Q: How can a small helical binder cover a surface where leucine, valine and phenylalanine lie among charged side chains that prefer to stay in water? The target is an importin N-terminal domain-containing protein from Euryarchaeota, possibly just one domain of it, and the minibinder has 68 residues.

Target: MDIKGYIKSRWDEHSENYENIPAHGIKSEKDKKVVKEALKEMLENRKKVLDVGCGTGFVSLILAELGHEVVGIDLSEGMLSKAREKAEEKGHNILFKIDDAENLAFEDNTFDAVIERHVLWTLPNPEKAIKEWVRVLRQGGKLILIESENKEEKTANHHYSEEIARKLPFGNGIDLRKFKKIADKCNLTLKIRKLNCERINLMIVCEK

Starting binder: SKEDEKELKKIMKNQREVLEHPEKYSEEDRENLIRSGILWLRVFGKEVKNMPEETQKKYKELLKRLEQ

This is the structural model for those sequences.
Amino acid sequence: MDIKGYIKSRWDEHSENYENIPAHGIKSEKDKKVVKEALKEMLENRKKVLDVGCGTGFVSLILAELGHEVVGIDLSEGMLSKAREKAEEKGHNILFKIDDAENLAFEDNTFDAVIERHVLWTLPNPEKAIKEWVRVLRQGGKLILIESENKEEKTANHHYSEEIARKLPFGNGIDLRKFKKIADKCNLTLKIRKLNCERINLMIVCEK
Amino acid sequence: SKEDEKELKKIMKNQREVLEHPEKYSEEDRENLIRSGILWLRVFGKEVKNMPEETQKKYKELLKRLEQ
């Protein structure tokens, strides 16, 4: 099983029990409020938005609440199934689709914004992924990364074998120096914003 | 894929209803549904080329109607 197949399998397994962890609900509501306010400030008016690595739809649902036209992608059908259930329950029209963050099946310049939350640490080739995210972003569009510098929350070792975790360039959380190098290669300007969340304390806003 | 074609057909069915039954929607809701529908149809633009010819024809006709 290659590294992407392993990652997909782990998140399919995780999707079956994700909502059964009681503490996630309470912390999720606090995080939702903070993220929603930040996204409202960054994305005024209705936008076409791609949620990359959307999981069970945390960011996608927030974007839909803000009135955006949302497409969410993930490798895990199990996660997407949960995301669709949540969207239907809340009455949101969101398109959820299987796709690979490192090789997107979209045309150039399709989206006004591309958003990821806690996806970089899962990627074997994050530079390739970021190039794809920029490719599908229109000129003047925004790439928004919602991340954390807290090593304890982002250690891939808690989710994967130590061997696999070592192969992930951001497996211990985002490295801002590495990210800034990638952003420079993509001709992105960037601004960094702290969020008032324990597990999601950085928002990186890049412009194409 | 067969899953992509199933999802695309669902989107097309819903968008035809929006066009054919405008009385069910406020003007603002109808415009929002059409705008979202156009995006969703276009994100299948690469996949639709590998679908049956009948599906491709219906896709193109519907997208043209929505963008008028």
């Amino acid at each position: 099983m290659d590294i992407k197949g392993y990652i997909k399998s782990r998140w399919d397994e995780h999707s079956e029990n994700y909502e059964n962890i009681p503490a996630h609900g309470i912390k999720s509501e606090k995080d939702k409020k903070v993220v929603k306010e930040a996204l409202k400030e960054m994305l005024e008016n209705r936008k076409k938005v791609l949620d990359v690595g959307c999981g069970t739809g945390f960011v996608s649902l927030i974007l839909a609440e803000l009135g955006h036209e949302v497409v969410g992608i993930d490798l895990s059908e199990g996660m997407l199934s949960k995301a669709r259930e949540k969207a239907e329950e809340k009455g949101h029209n969101i398109l959820f689709k299987i796709d690979d963050a490192e090789n997107l099946a979209f045309e150039d310049n399709t989206f006004d914004a591309v958003i990821e939350r806690h996806v970089l640490w899962t990627l074997p080739n994050p530079e390739k992924a970021i190039k794809e995210w920029v490719r599908v972003l229109r000129q003047g569009g925004k790439l928004i990364l919602i991340e954390s510098e807290n090593k304890e929350e982002k250690t891939a070792n808690h989710h994967y074998s130590e061997e696999i975790a070592r192969k992930l360039p951001f497996g211990n959380g985002i490295d801002l120096r590495k990210f800034k190098k990638i952003a420079d290669k993509c001709n992105l300007t960037l601004k960094i914003r702290k969020l008032n969340c324990e597990r999601i304390n950085l928002m990186i806003v890049c412009e194409k | 894929s067969k899953e992509d074609e199933k999802e695309l057909k669902k989107i097309m069915k819903n968008q035809r209803e929006v066009l054919e039954h405008p009385e069910k929607y406020s003007e603002e809701d109808r415009e929002n549904l059409i705008r979202s529908g156009i995006l969703w149809l276009r994100v299948f633009g690469k996949e639709v080329k590998n679908m049956p010819e009948e599906t491709q024809k219906k896709y193109k006709e519907l997208l043209k109607r929505l963008e008028q």

A: It has to bury the greasy groups while leaving the charges a partner or access to solvent. The starting design lays its second helix across the target's strands and neighboring loops. All structures and changes in binding described here come from computation, not from measurement.

Q: The first candidate is W40D+K46F. Binder W40 rests on target N93, I94 and L95, while binder K46 touches target E107, near the like charge of R135. What happens?

A: The predicted effect is strongly negative, and no reliable pose emerges. Putting a carboxylate against leucine is plausibly costly, but the two mutations cannot be judged separately.

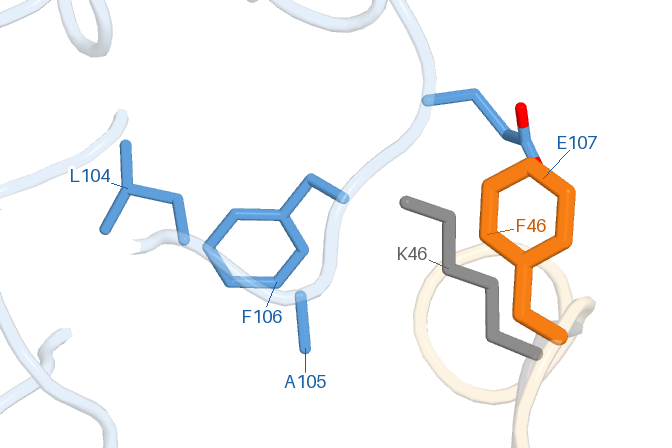
K46F overlaid on the earlier pose by target L104, A105, F106 and E107, with the old side chain gray, the new one orange and target residues blue. Throughout, dashed lines are the polar contacts of just the one model drawn; only those that persist from model to model count as bonds in the text.

Q: What about K46V+E47F? Besides the lysine's contact with target E107, the starting binder has a salt bridge from E47 to target K97.

A: The calculation heavily disfavors it and cannot place the binder with confidence. Both residues lose their charge beside charged partners, and either loss could be responsible.

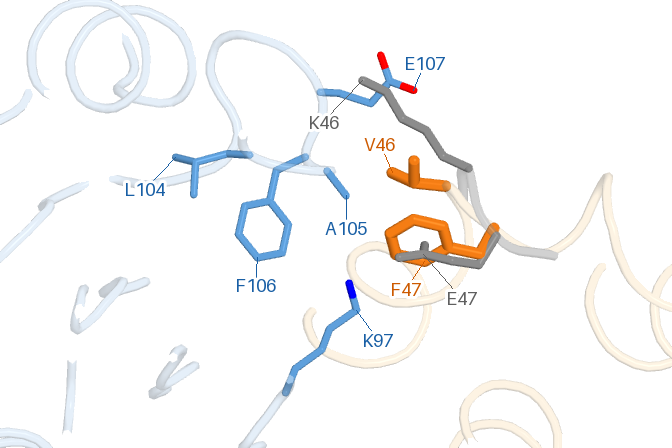
K46V+E47F overlaid on the earlier pose near target K97, F106 and E107.

Q: Binder N32 lies against target R46 and hydrogen-bonds to it. How does N32W fare?

A: It is predicted to diminish binding sharply, leaving no trustworthy pose. Tryptophan lacks the amide oxygen that can accept a bond from arginine, and it may also be too bulky.

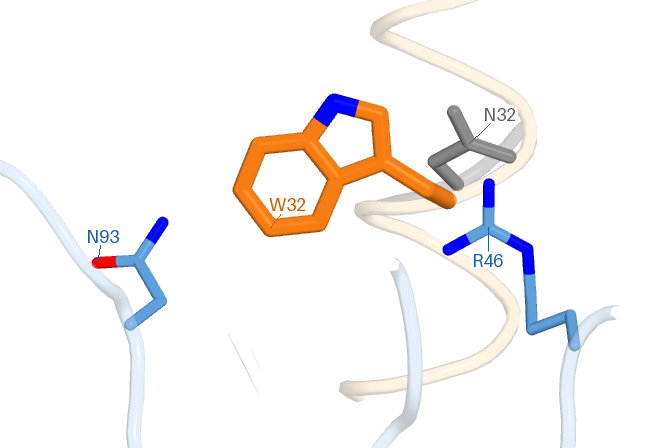
N32W overlaid on the earlier pose beside target R46 and N93.

Q: Binder V43 sits against target F106. And V43F?

A: The effect is predicted to be very negative, with the binder's placement uncertain. Pairing two aromatic rings sounds attractive, but there may be room here only for something compact.

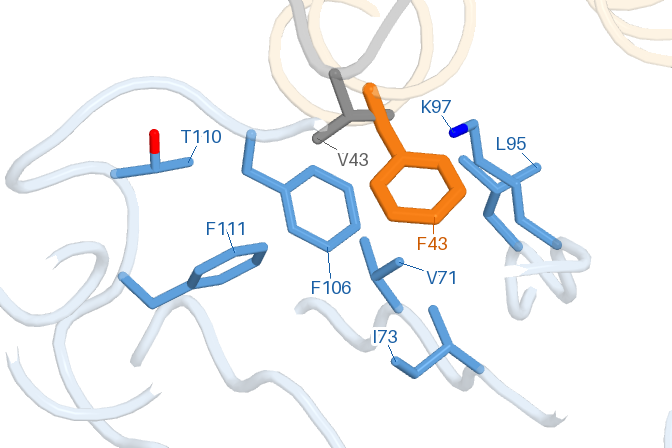
V43F overlaid on the earlier pose among target V71, L95, K97 and F106.

Q: Binder L39 contacts target K48, E69 and V71. What does L39F do?

A: It is favored by the calculation and becomes the reference. The ring keeps those neighbors and reaches target T110 and F111, probably filling space that leucine leaves empty. Nearby, binder R35 loses its salt bridge to target E69, which gains a hydrogen bond from binder S36.

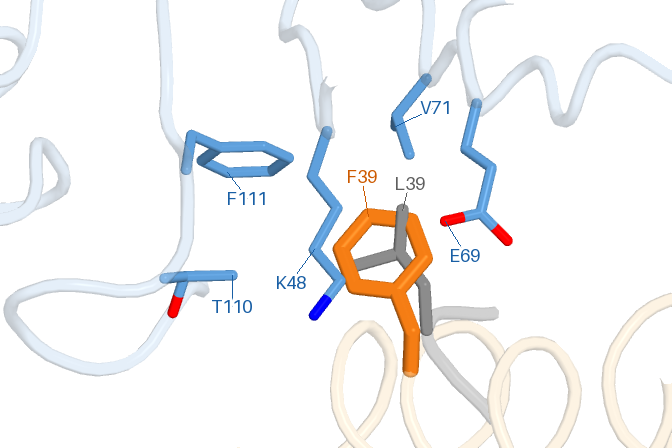
L39F with target K48, E69, V71, T110 and F111.

Q: Take E7K+F39A on that reference. Binder E7, in the first helix, touches target L95, and F39 has the contacts just described.

A: A large drop in binding is predicted, with no dependable pose. Removing the ring would vacate the patch around target V71 and F111, though the charge reversal may contribute too.

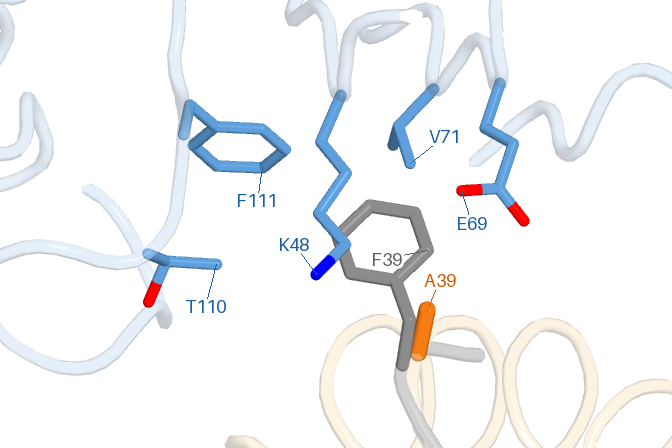
F39A overlaid on the earlier pose near target K48, E69, V71, T110 and F111.

Q: In the reference, binder K46 touches target A105 and remains near R135. How about K46R?

A: The calculation disfavors it. Arginine keeps the A105 contact and adds a salt bridge to target E107 and a hydrogen bond to the L104 backbone, while still neighboring the positive R135. These contacts do not explain the decline.

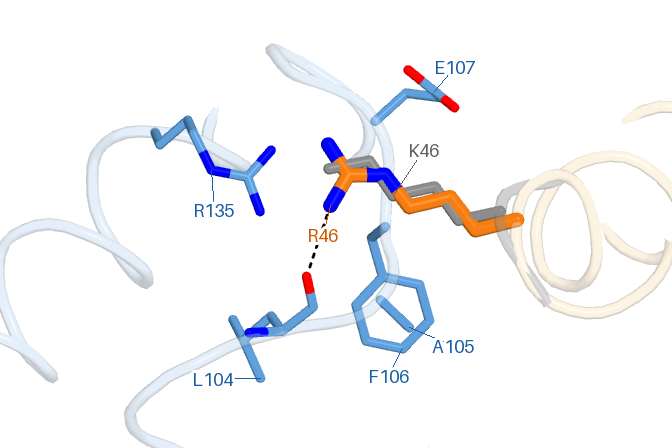
K46R with target L104, A105, F106, E107 and R135.

Q: What follows from E7D+V43E? Binder E7 touches target L95, and V43 is now surrounded by target V71, L95, K97 and F106.

A: The predicted effect is steeply negative. The binder adopts a different pose, with D7 forming a salt bridge to target K181 and E43 meeting L176. A charge probably suits the valine's largely oily surroundings poorly, although this pair does not isolate it.

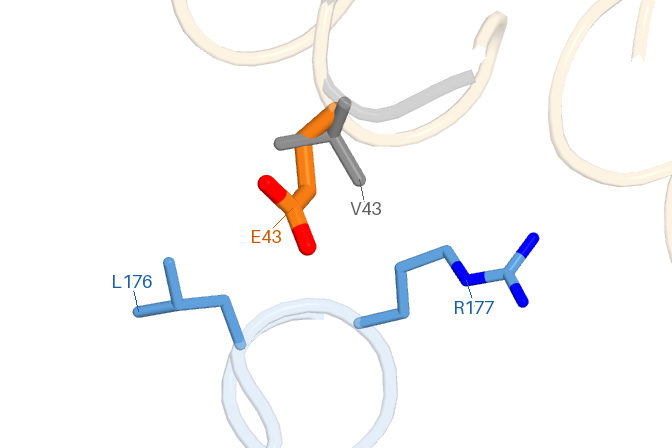
V43E near target L176 and R177, with the old binder overlaid on the new pose.

Q: Binder F44 leans on target L95. What is the result of F44A?

A: It is predicted to diminish binding. Alanine still touches L95 but presumably covers less of it. Binder E47 loses its salt bridge to target K97, and new ones from binder D4 to K97 and binder E7 to target R84 apparently do not compensate.

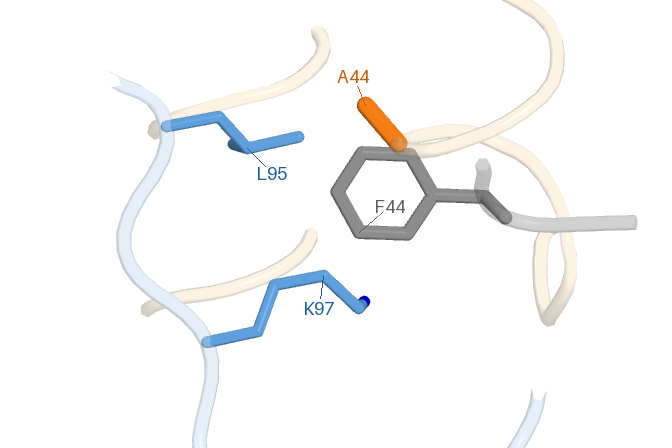
F44A with target L95 and K97.

Q: Binder W40 now contacts target E69, V70 and L95. And W40F?

A: The predicted effect is positive, so the reference becomes L39F+W40F. The smaller ring meets target V71, N93 and L95, where it may fit more comfortably. Binder E7 also pairs with target R84, and binder K46 hydrogen-bonds to the backbone of target F106.

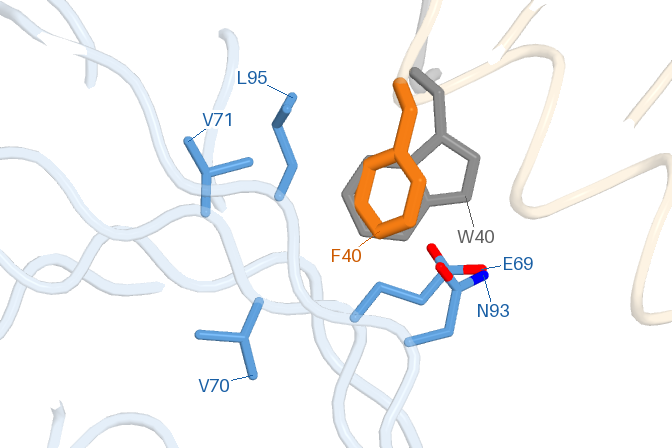
W40F with target E69, V70, V71, N93 and L95.

Q: Consider S36W+F40M. Binder S36 hydrogen-bonds to target E69, and F40 lies on target V71, N93 and L95.

A: This pair is strongly disfavored by the calculation. W36 lies against target K48, E69 and V70, but the serine's bond is gone, and M40 retains only L95. Crowding by the tryptophan, loss of the phenyl ring, or both could be the cause.

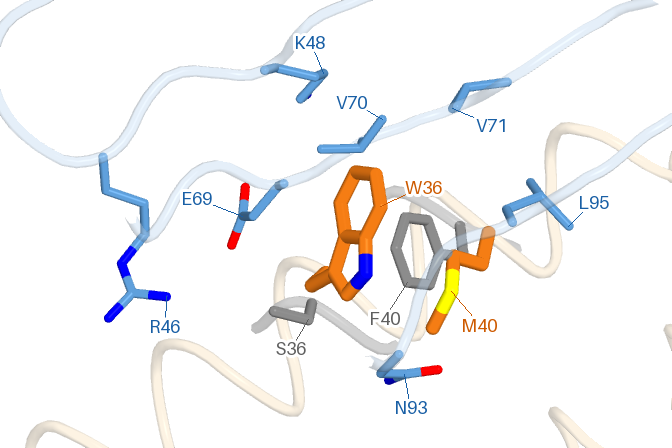
S36W+F40M with target K48, E69, V70, V71, N93 and L95.

Q: Binder D4 only grazes target K97 and I98, while F44 contacts target L95 and K97. What about D4N+F44Y?

A: Together they are predicted to boost binding, and both join the reference. N4 settles against K97 and I98 and hydrogen-bonds to the I98 backbone, while Y44 keeps the phenylalanine's partners. The hydrogen bonds from binder S36 to target E69 and binder K46 to target F106 disappear. The new backbone bond may help, but neither mutation appears alone, so the credit stays with the pair.

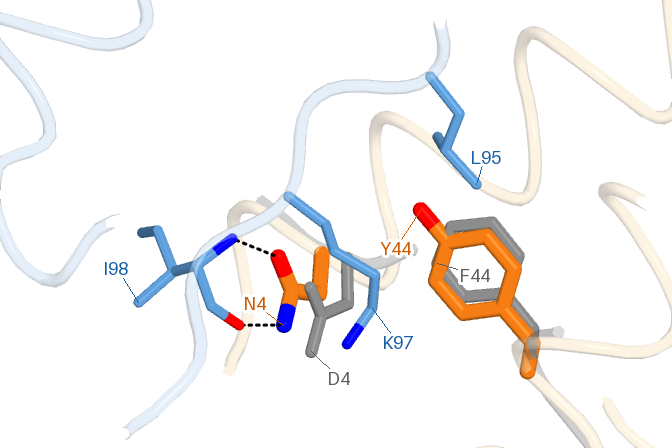
D4N+F44Y with target L95, K97 and I98.

Q: Binder E3 rests against target I98. What does E3A change?

A: The predicted effect is essentially neutral, and the reference stands. Alanine merely brushes target E77 and I98, suggesting that the glutamate's contact contributes little.

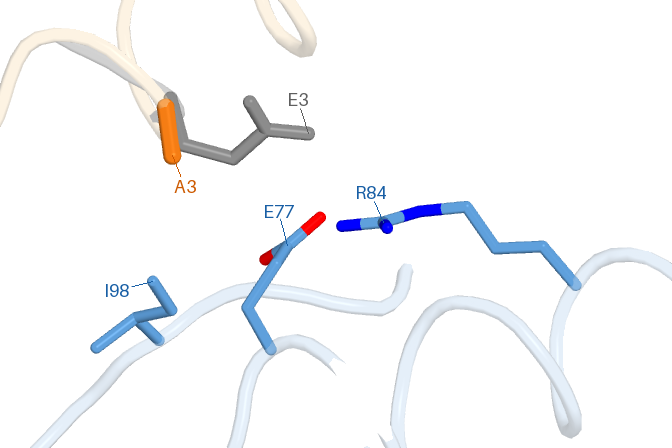
E3A with target E77, R84 and I98.

Q: Binder F40 currently covers target V71, N93, I94 and L95. How does F40S do?

A: It is predicted to diminish binding greatly. The pose shifts, and serine hardly reaches L95. A small polar group probably cannot cover this patch as either aromatic residue does.

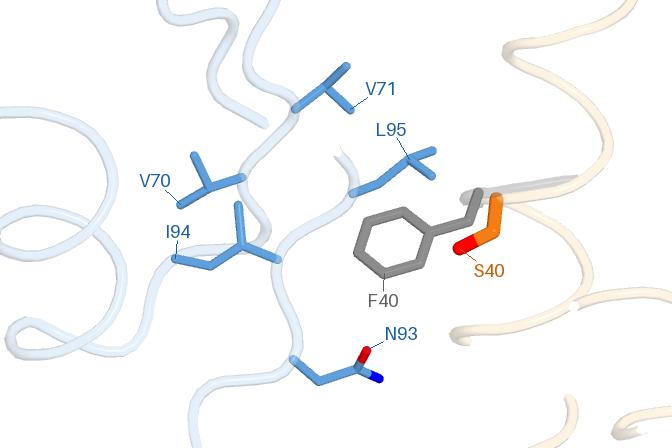
F40S with target V70, V71, N93, I94 and L95.

Q: Binder E47 has its salt bridge to target K97. And E47V?

A: The calculation disfavors the mutation. Valine makes only glancing contact with target K97 and A105, and binder N4 loses its contact with K97 too. The missing charge pair is the likely reason.

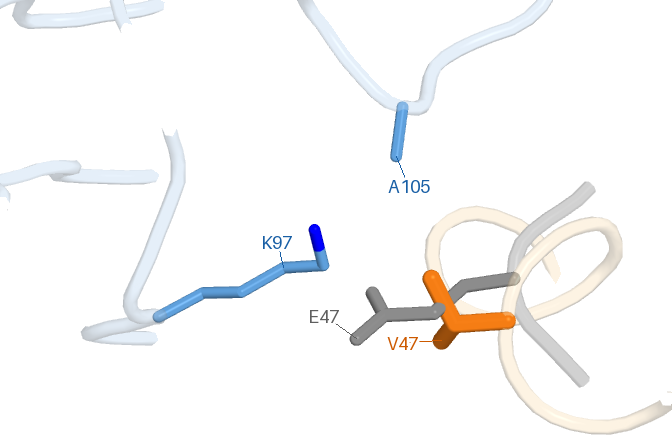
E47V with target K97 and A105.

Q: Which design comes out best overall?

A: The one carrying D4N+L39F+W40F+F44Y. The calculation favors it over the start by a wide margin and is confident of its interface.

Final binder: SKENEKELKKIMKNQREVLEHPEKYSEEDRENLIRSGIFFLRVYGKEVKNMPEETQKKYKELLKRLEQ

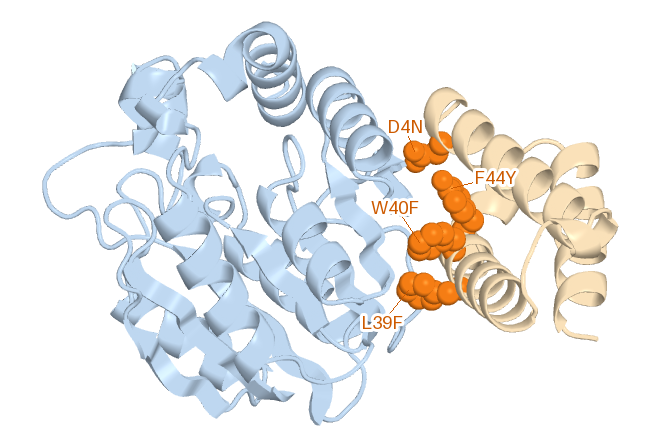
The final complex, with the target pale blue, the binder pale orange and side chains that differ from the start as orange spheres.

Q: What does this target want from a binder?

A: The predictions favor a hydrophobic core on the second helix: phenylalanine at binder position 39 against target V71 and F111, another at 40 over V71 and L95, compact valine at 43 against F106, and an aromatic ring at 44 on L95 and K97. Around that core, they favor glutamate at binder 47 to pair with target K97, and lysine over arginine at 46. Asparagine at binder 4, bonded to the backbone of target I98, is supported only together with tyrosine at 44, while position 3 tolerates alanine.

They argue against serine at binder 40, alanine at 44, valine at 47, and large rings at 32 or 43. Charges at 40 or 43 also look unpromising, though they appear only in paired mutations. Extra salt bridges alone do not ensure better predicted binding.